Client: What are we starting from, and how does it sit?
The target, a TonB C-terminal domain-containing protein from Abyssibacter: MRRAGLIAVLAAGLAGCATSSEPLAEPVAVAPEPQTVPDVFPPLPVIDTQPLVRIAPLYPRAEARDGQQGCVSTVVLVEADGRVSAVRTVDAKPPETFESSAAKALHKWKFKPAAQRGWQPQTLHYTLSGASDQAPTCRNDWSVAELIERTGLEISE
The starting minibinder: MNEFYKEAYKISLEELLKNSKVLAFKPKINNWRTYLAKTNDGKYYQVAIETDGSRSSIDIEELEDIDEEEIEFYMKAEENEEFKKLAR

Predicted structure:
Amino acid sequence: MRRAGLIAVLAAGLAGCATSSEPLAEPVAVAPEPQTVPDVFPPLPVIDTQPLVRIAPLYPRAEARDGQQGCVSTVVLVEADGRVSAVRTVDAKPPETFESSAAKALHKWKFKPAAQRGWQPQTLHYTLSGASDQAPTCRNDWSVAELIERTGLEISE
Amino acid sequence: MNEFYKEAYKISLEELLKNSKVLAFKPKINNWRTYLAKTNDGKYYQVAIETDGSRSSIDIEELEDIDEEEIEFYMKAEENEEFKKLAR
Repeated sequence: MRRAGLIAVLAAGLAGCATSSEPLAEPVAVAPEPQTVPDVFPPLPVIDTQPLVRIAPLYPRAEARDGQQGCVSTVVLVEADGRVSAVRTVDAKPPETFESSAAKALHKWKFKPAAQRGWQPQTLHYTLSGASDQAPTCRNDWSVAELIERTGLEISE
Repeated sequence: MNEFYKEAYKISLEELLKNSKVLAFKPKINNWRTYLAKTNDGKYYQVAIETDGSRSSIDIEELEDIDEEEIEFYMKAEENEEFKKLAR
């Protein structure tokens, strides 16, 4: 309705236009959903390794000021050379709150080299002095079946 | 190891600890403690560091646009004697 005037103007311009005055079909950003372009991983085991270099996570500023506590349970993909190449959330309490802080730190970690690449559970608890007994807790002892269910990863036995 | 954190930050841990007043903190992540550091040039940093001494583990972030409420939040944290030792 508000574009009726624009259409009339465009009609007046049609005589001199190249076939498309720049198409207004800038593609409507049908943005791909996150799950349409994830990295696809082959079946990979859970591996028994340990961190050699840990970079401390940073407590998010807004959550610290608001008194928000939480936890994040992850699996990190540890490459054979010990580098972390992916982080996937297994659980987060509350959701969508501390995952970014956890992932930023975990991507900088280095693990003891292993015979093969694989998933390694890591859990971070975000607490505040004086209130830590009220903080949510997250498990780290997930079975392979639970990890598959929560992450959608192909985790091999 | 120390090379990794130097690459990520404009200021070394040693320079930060020598040129700042470090205060105790409330935020904690597993074994890491989070501190407020104020440098001599008046900038504020969040410093997360593991104090058990078995492995170096640190990250820092400048707190741009910090205000008095946020400073007061950090200033009410308890002092940590182990972090004071690292600041020397």

Consultant: The binder's first strand and adjoining loop pair with the target's backbone around His125 and Thr127. Binder Ile29 and Trp32 flank target Pro57, while acidic side chains meet target Arg54, Arg61 and Lys108. All structures and outcomes here come from computation rather than experiment.

Client: Is weaker binding predicted with Pro27Gly, Lys28Ile and Ile29Val?

Consultant: No, better binding is predicted. The binder shifts, and Gly27 only grazes target Tyr59 and Leu128. Ile28 keeps the backbone bond to target Thr127, while Val29 nestles against target Pro57, Leu124 and Tyr126. Smaller side chains at 27 and 29 may ease the fit, though no change is isolated. This candidate becomes the parent sequence.

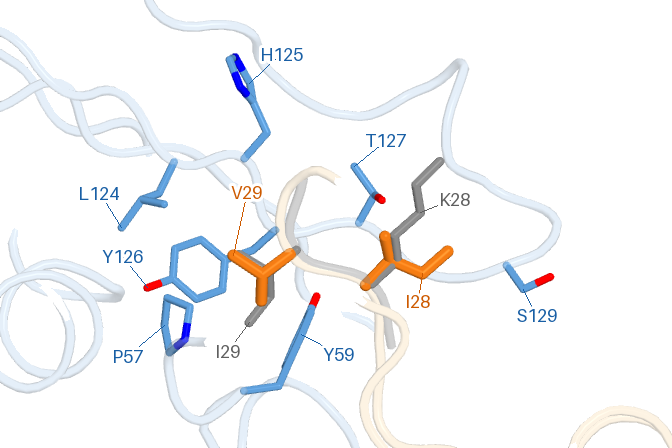
Ile29Val and Lys28Ile near target Pro57, Tyr126 and Thr127, with old side chains gray, new ones orange and target residues blue. Only one of the repeated predictions is pictured each time, with dashes for its possible hydrogen bonds; some don't hold up in repeat predictions, and the text doesn't count them.

Client: Do Ala8Val, Ile28Leu and Glu70Tyr improve predicted binding?

Consultant: No, predicted binding is worse. Binder position 8 loses target Val53, while Leu28 preserves the backbone pairing. Tyr70 trades a salt bridge with target Arg65 for contact with target Arg61, so the missing charge may matter.

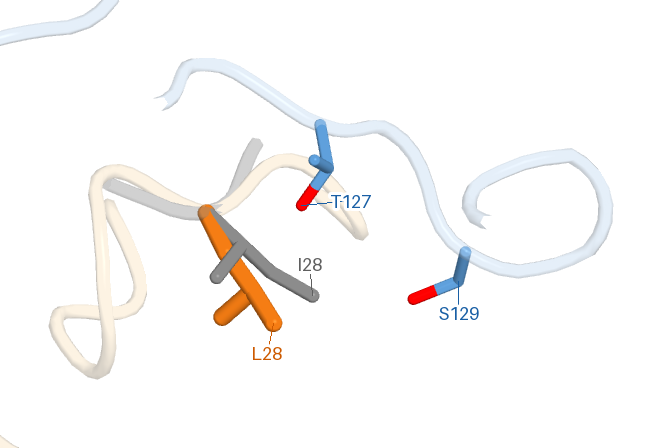
Ile28Leu beside target Thr127 and Ser129.

Client: What is the expected outcome of Tyr74Asp?

Consultant: Binding is expected to be about unchanged, so the parent sequence stays. Neither side chain steadily touches the target. Hydrogen bonds from binder Lys26, Asn31 and Gln46 disappear too, so losing those need not be costly.

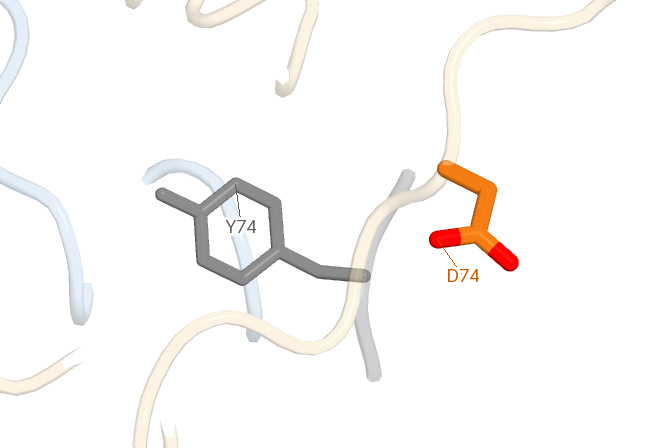
Tyr74Asp, with the old binder overlaid on the new pose.

Client: With Trp32Arg, Gln46Leu and Glu79Ala, is it expected to hold on as well?

Consultant: No, it is predicted to hold less well. Binder Trp32 covers the target's Arg54 to Pro57 stretch and Trp109. Arg32 reaches only target Arg54, bonding to its backbone but bringing like charges together. Leu46 cannot make glutamine's hydrogen bonds, and Ala79 loses a faint touch on target Ser129.

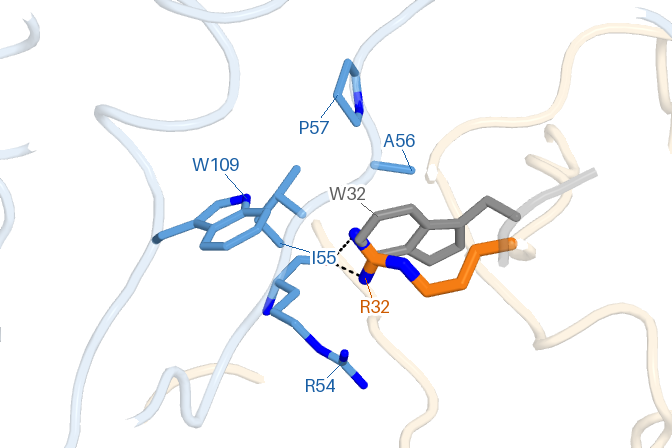
Trp32Arg beside target Arg54, Pro57 and Trp109.

Client: Do Gln46Val and Asp65Glu cost predicted affinity?

Consultant: Yes, a loss is predicted. Binder Gln46 bonds to the backbone of target Pro57 and Tyr59 and rests on Leu58, whereas the shorter, nonpolar valine makes no steady contact. Glu65 loses a marginal contact with target Arg61, and the binder shifts.

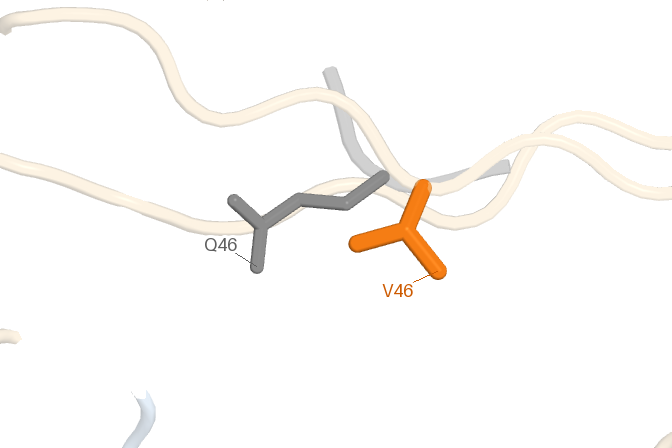
Gln46Val, with the old binder overlaid on the new pose.

Client: Is weaker binding expected with Glu61Val and Leu63Ile?

Consultant: Yes, weaker binding is predicted. Binder Val61 exchanges a salt bridge with target Lys104 for nonpolar contact with target Ile55, and Ile63 loses leucine's contact with target Arg61. Either could be responsible.

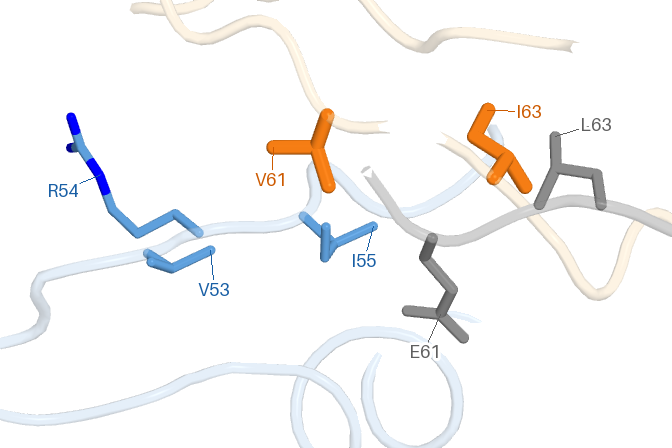
Glu61Val and Leu63Ile, overlaid with the old binder, with target Val53, Arg54 and Ile55.

Client: Does Tyr5Asn improve modelled binding?

Consultant: No, predicted binding stays about the same, and the change is not kept. The binder's first helix loses a contact with target Val53, which seems dispensable.

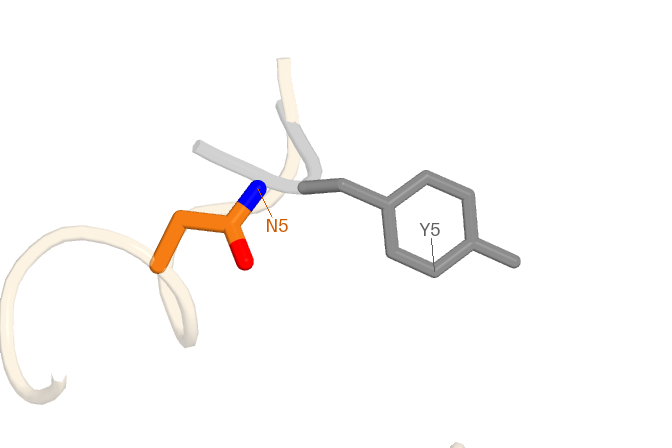
Tyr5Asn, with the old binder overlaid on the new pose.

Client: What is the expected outcome of Phe4Leu?

Consultant: Predicted binding is essentially unchanged. Binder Phe4 lies against target Leu52 and Lys110, while leucine meets target Val53 instead. Either hydrophobic side chain seems adequate, and the parent sequence stands.

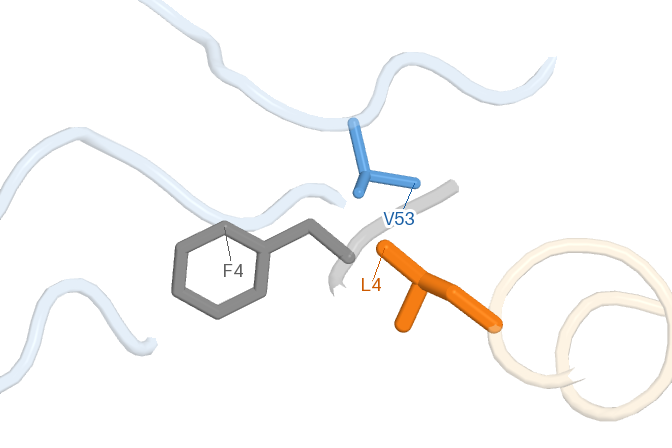
Phe4Leu near target Val53, with the old binder overlaid.

Client: With Tyr9Lys, Thr34Val and Glu79Leu, is it predicted to hold on as well?

Consultant: No, the modelled hold is weaker. The binder shifts, Lys9 loses tyrosine's contact with target Val53, and positions 34 and 79 lose faint contacts with target Tyr59 and Ser129, respectively. These small losses offer no clear explanation.

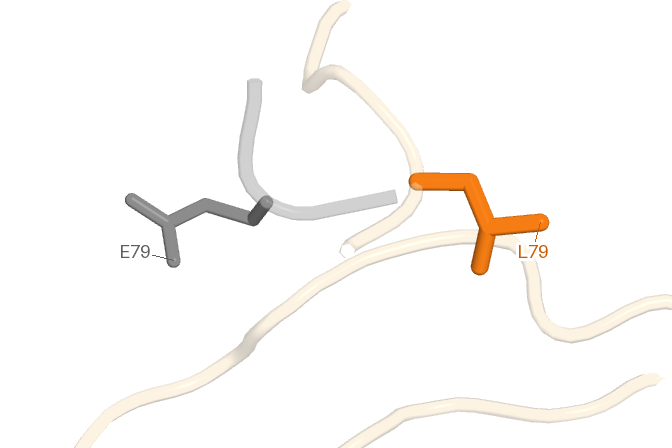
Glu79Leu, with the old binder overlaid on the new pose.

Client: Are Phe25Glu, Trp32Arg and Tyr74Met expected to cost affinity?

Consultant: Yes, predicted affinity falls. Binder Glu25 hydrogen-bonds to target Ser129, where phenylalanine rests in the parent, and Met74 just brushes target Arg61. Arg32 again crowds target Arg54 with positive charge and loses Pro57 and Trp109, making it the likeliest cause.

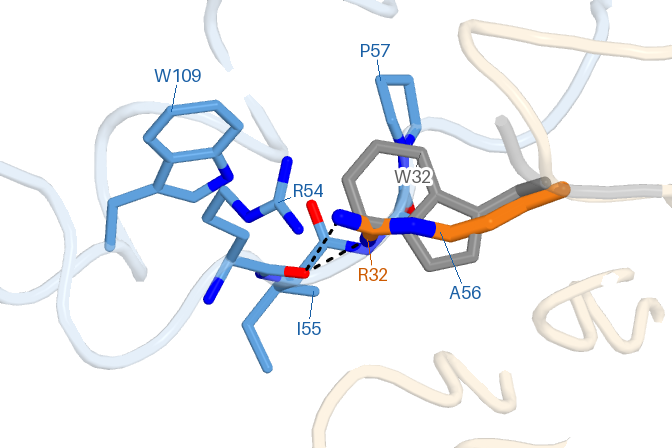
Trp32Arg among target Arg54, Ala56, Pro57 and Trp109.

Client: Is weaker binding predicted with Ile28Lys, Val29Ile and Trp32Tyr?

Consultant: Yes, weaker binding is expected. Binder Lys28 keeps the backbone pairing, and Ile29 gains target Tyr59 but loses Leu124. Tyr32 reaches target Arg54 and Ala56 but misses Pro57 and Trp109. Tryptophan's broad ring may be what counts, though the two reversions could contribute.

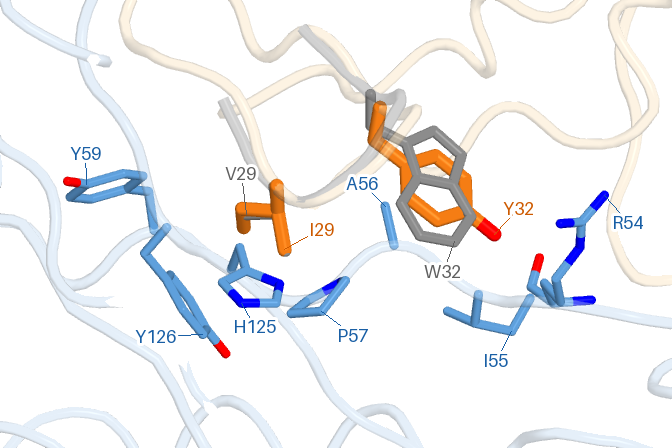
Val29Ile and Trp32Tyr near target Arg54, Pro57, Tyr59 and Tyr126.

Client: Do Gln46Ile and Glu70Ala improve predicted binding?

Consultant: No, computed binding is worse. Binder Ile46 still touches target Leu58 but cannot bond to the neighboring backbone. Ala70 gives up the salt bridge to target Arg65, although binder Glu69 takes it over. That hints that glutamine's amide is the greater loss.

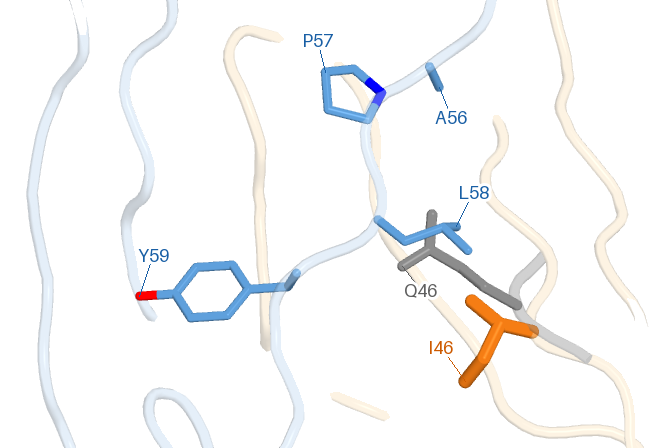
Gln46Ile beside target Pro57, Leu58 and Tyr59.

Client: What is the expected outcome of Phe25Lys?

Consultant: Binding is expected to improve, making this the new parent sequence. Binder Lys25 drops phenylalanine's contact with target Ser129 and makes no steady one itself, so the benefit seems indirect. The binder resettles, with Val29 against target Tyr59 and Thr34 bonded to that residue's backbone, although binder Lys26 now sits near the like-charged target Arg61.

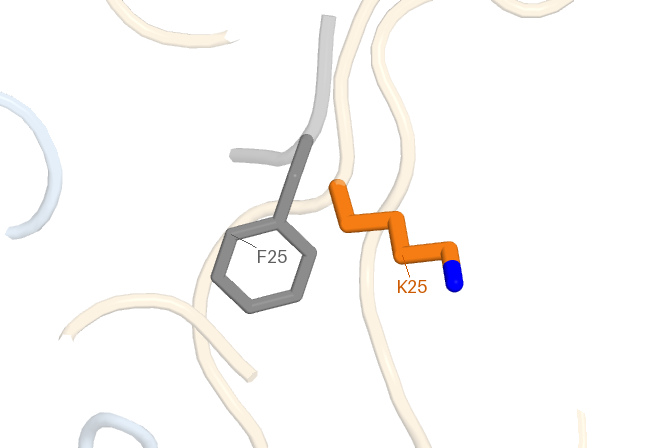
Phe25Lys, with the old binder overlaid on the new pose.

Client: With Ala48Phe and Phe73Met, is it expected to hold on as well?

Consultant: No, it is predicted to hold far less well. Binder position 48 still meets target Ala56 and Leu58, and 73 still meets target Arg65. However, the binder shifts, and its Val29 and Thr34 lose their contacts with target Tyr59. A bulky ring replacing alanine may wedge the surfaces apart.

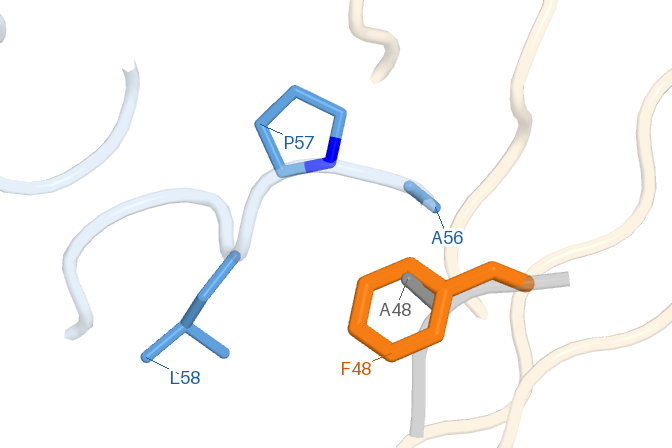
Ala48Phe beside target Ala56, Pro57 and Leu58.

Client: Do Gly27Ala and Glu61Met cost computed affinity?

Consultant: Yes, the predicted loss is large. Binder Ala27 presses on target Tyr59, which glycine only skims, and binder Val29 loses that contact as the pose moves. Met61 lacks glutamate's charge and only grazes target Leu58. Crowding at 27 is plausible, but the changes cannot be separated.

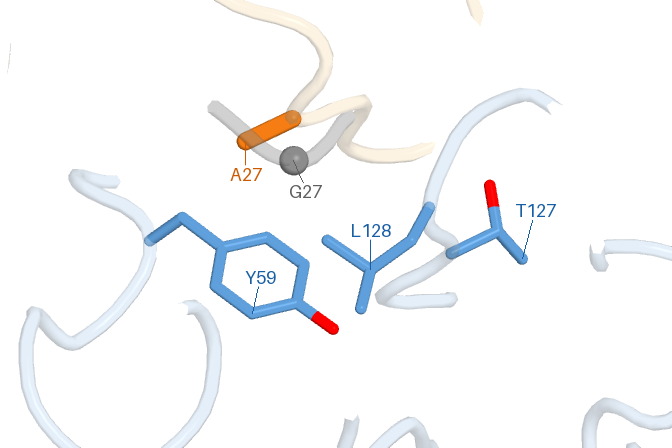
Gly27Ala beside target Tyr59, Thr127 and Leu128.

Client: Is weaker binding expected with Ser12Asp and Lys26Ile?

Consultant: No, better binding is predicted, and both are kept. Binder position 12 makes no steady contact either way. Ile26 only brushes target Tyr59, Ala64 and Leu128, but removes the positive charge near target Arg61, which plausibly helps. The binder shifts, bringing its Glu70 and Tyr74 against target Arg65.

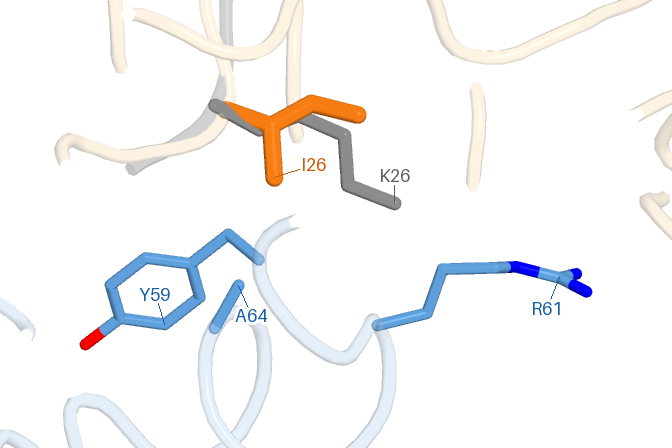
Lys26Ile near target Tyr59, Arg61 and Ala64.

Client: Which design is best overall?

Consultant: That last candidate, carrying Ser12Asp, Phe25Lys, Lys26Ile, Pro27Gly, Lys28Ile and Ile29Val. It is predicted to bind far better than the start, with a confidently modelled interface.
Its sequence: MNEFYKEAYKIDLEELLKNSKVLAKIGIVNNWRTYLAKTNDGKYYQVAIETDGSRSSIDIEELEDIDEEEIEFYMKAEENEEFKKLAR

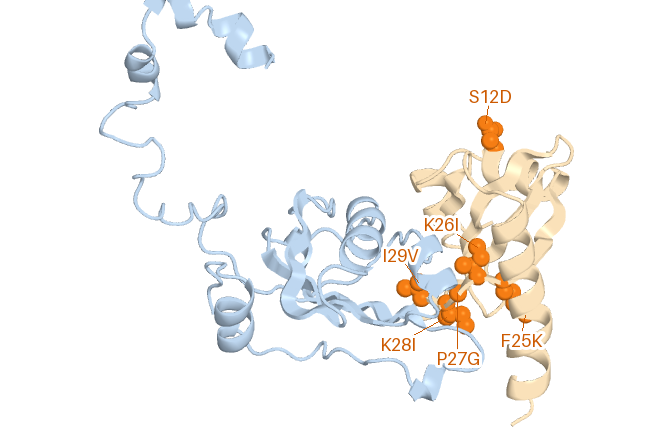
The final complex, with the target pale blue, the binder pale orange and changed side chains as orange spheres.

Client: So what does this target want from a binder?

Consultant: The predictions favor backbone pairing from binder positions 28 and 30 to target Thr127 and His125, with compact, hydrophobic Val29 against target Pro57, Tyr59, Leu124 and Tyr126. They favor broad Trp32 across target Arg54, Ala56, Pro57 and Trp109, and polar Thr34 and Gln46 bonding to the backbone of target Tyr59. Around this core, acidic binder residues at 59, 61, 65 and 70 complement the target's Lys108, Lys104, Arg61 and Arg65.

They also favor tiny side chains at binder positions 27 and 48, and lysine over phenylalanine at 25, while 4, 5 and 74 seem tolerant. They suggest avoiding positive charge near the target's arginines, a smaller ring at 32, and nonpolar replacements at 46, 61 or 70. Most of these preferences are inferred from changes made together, so they remain tentative.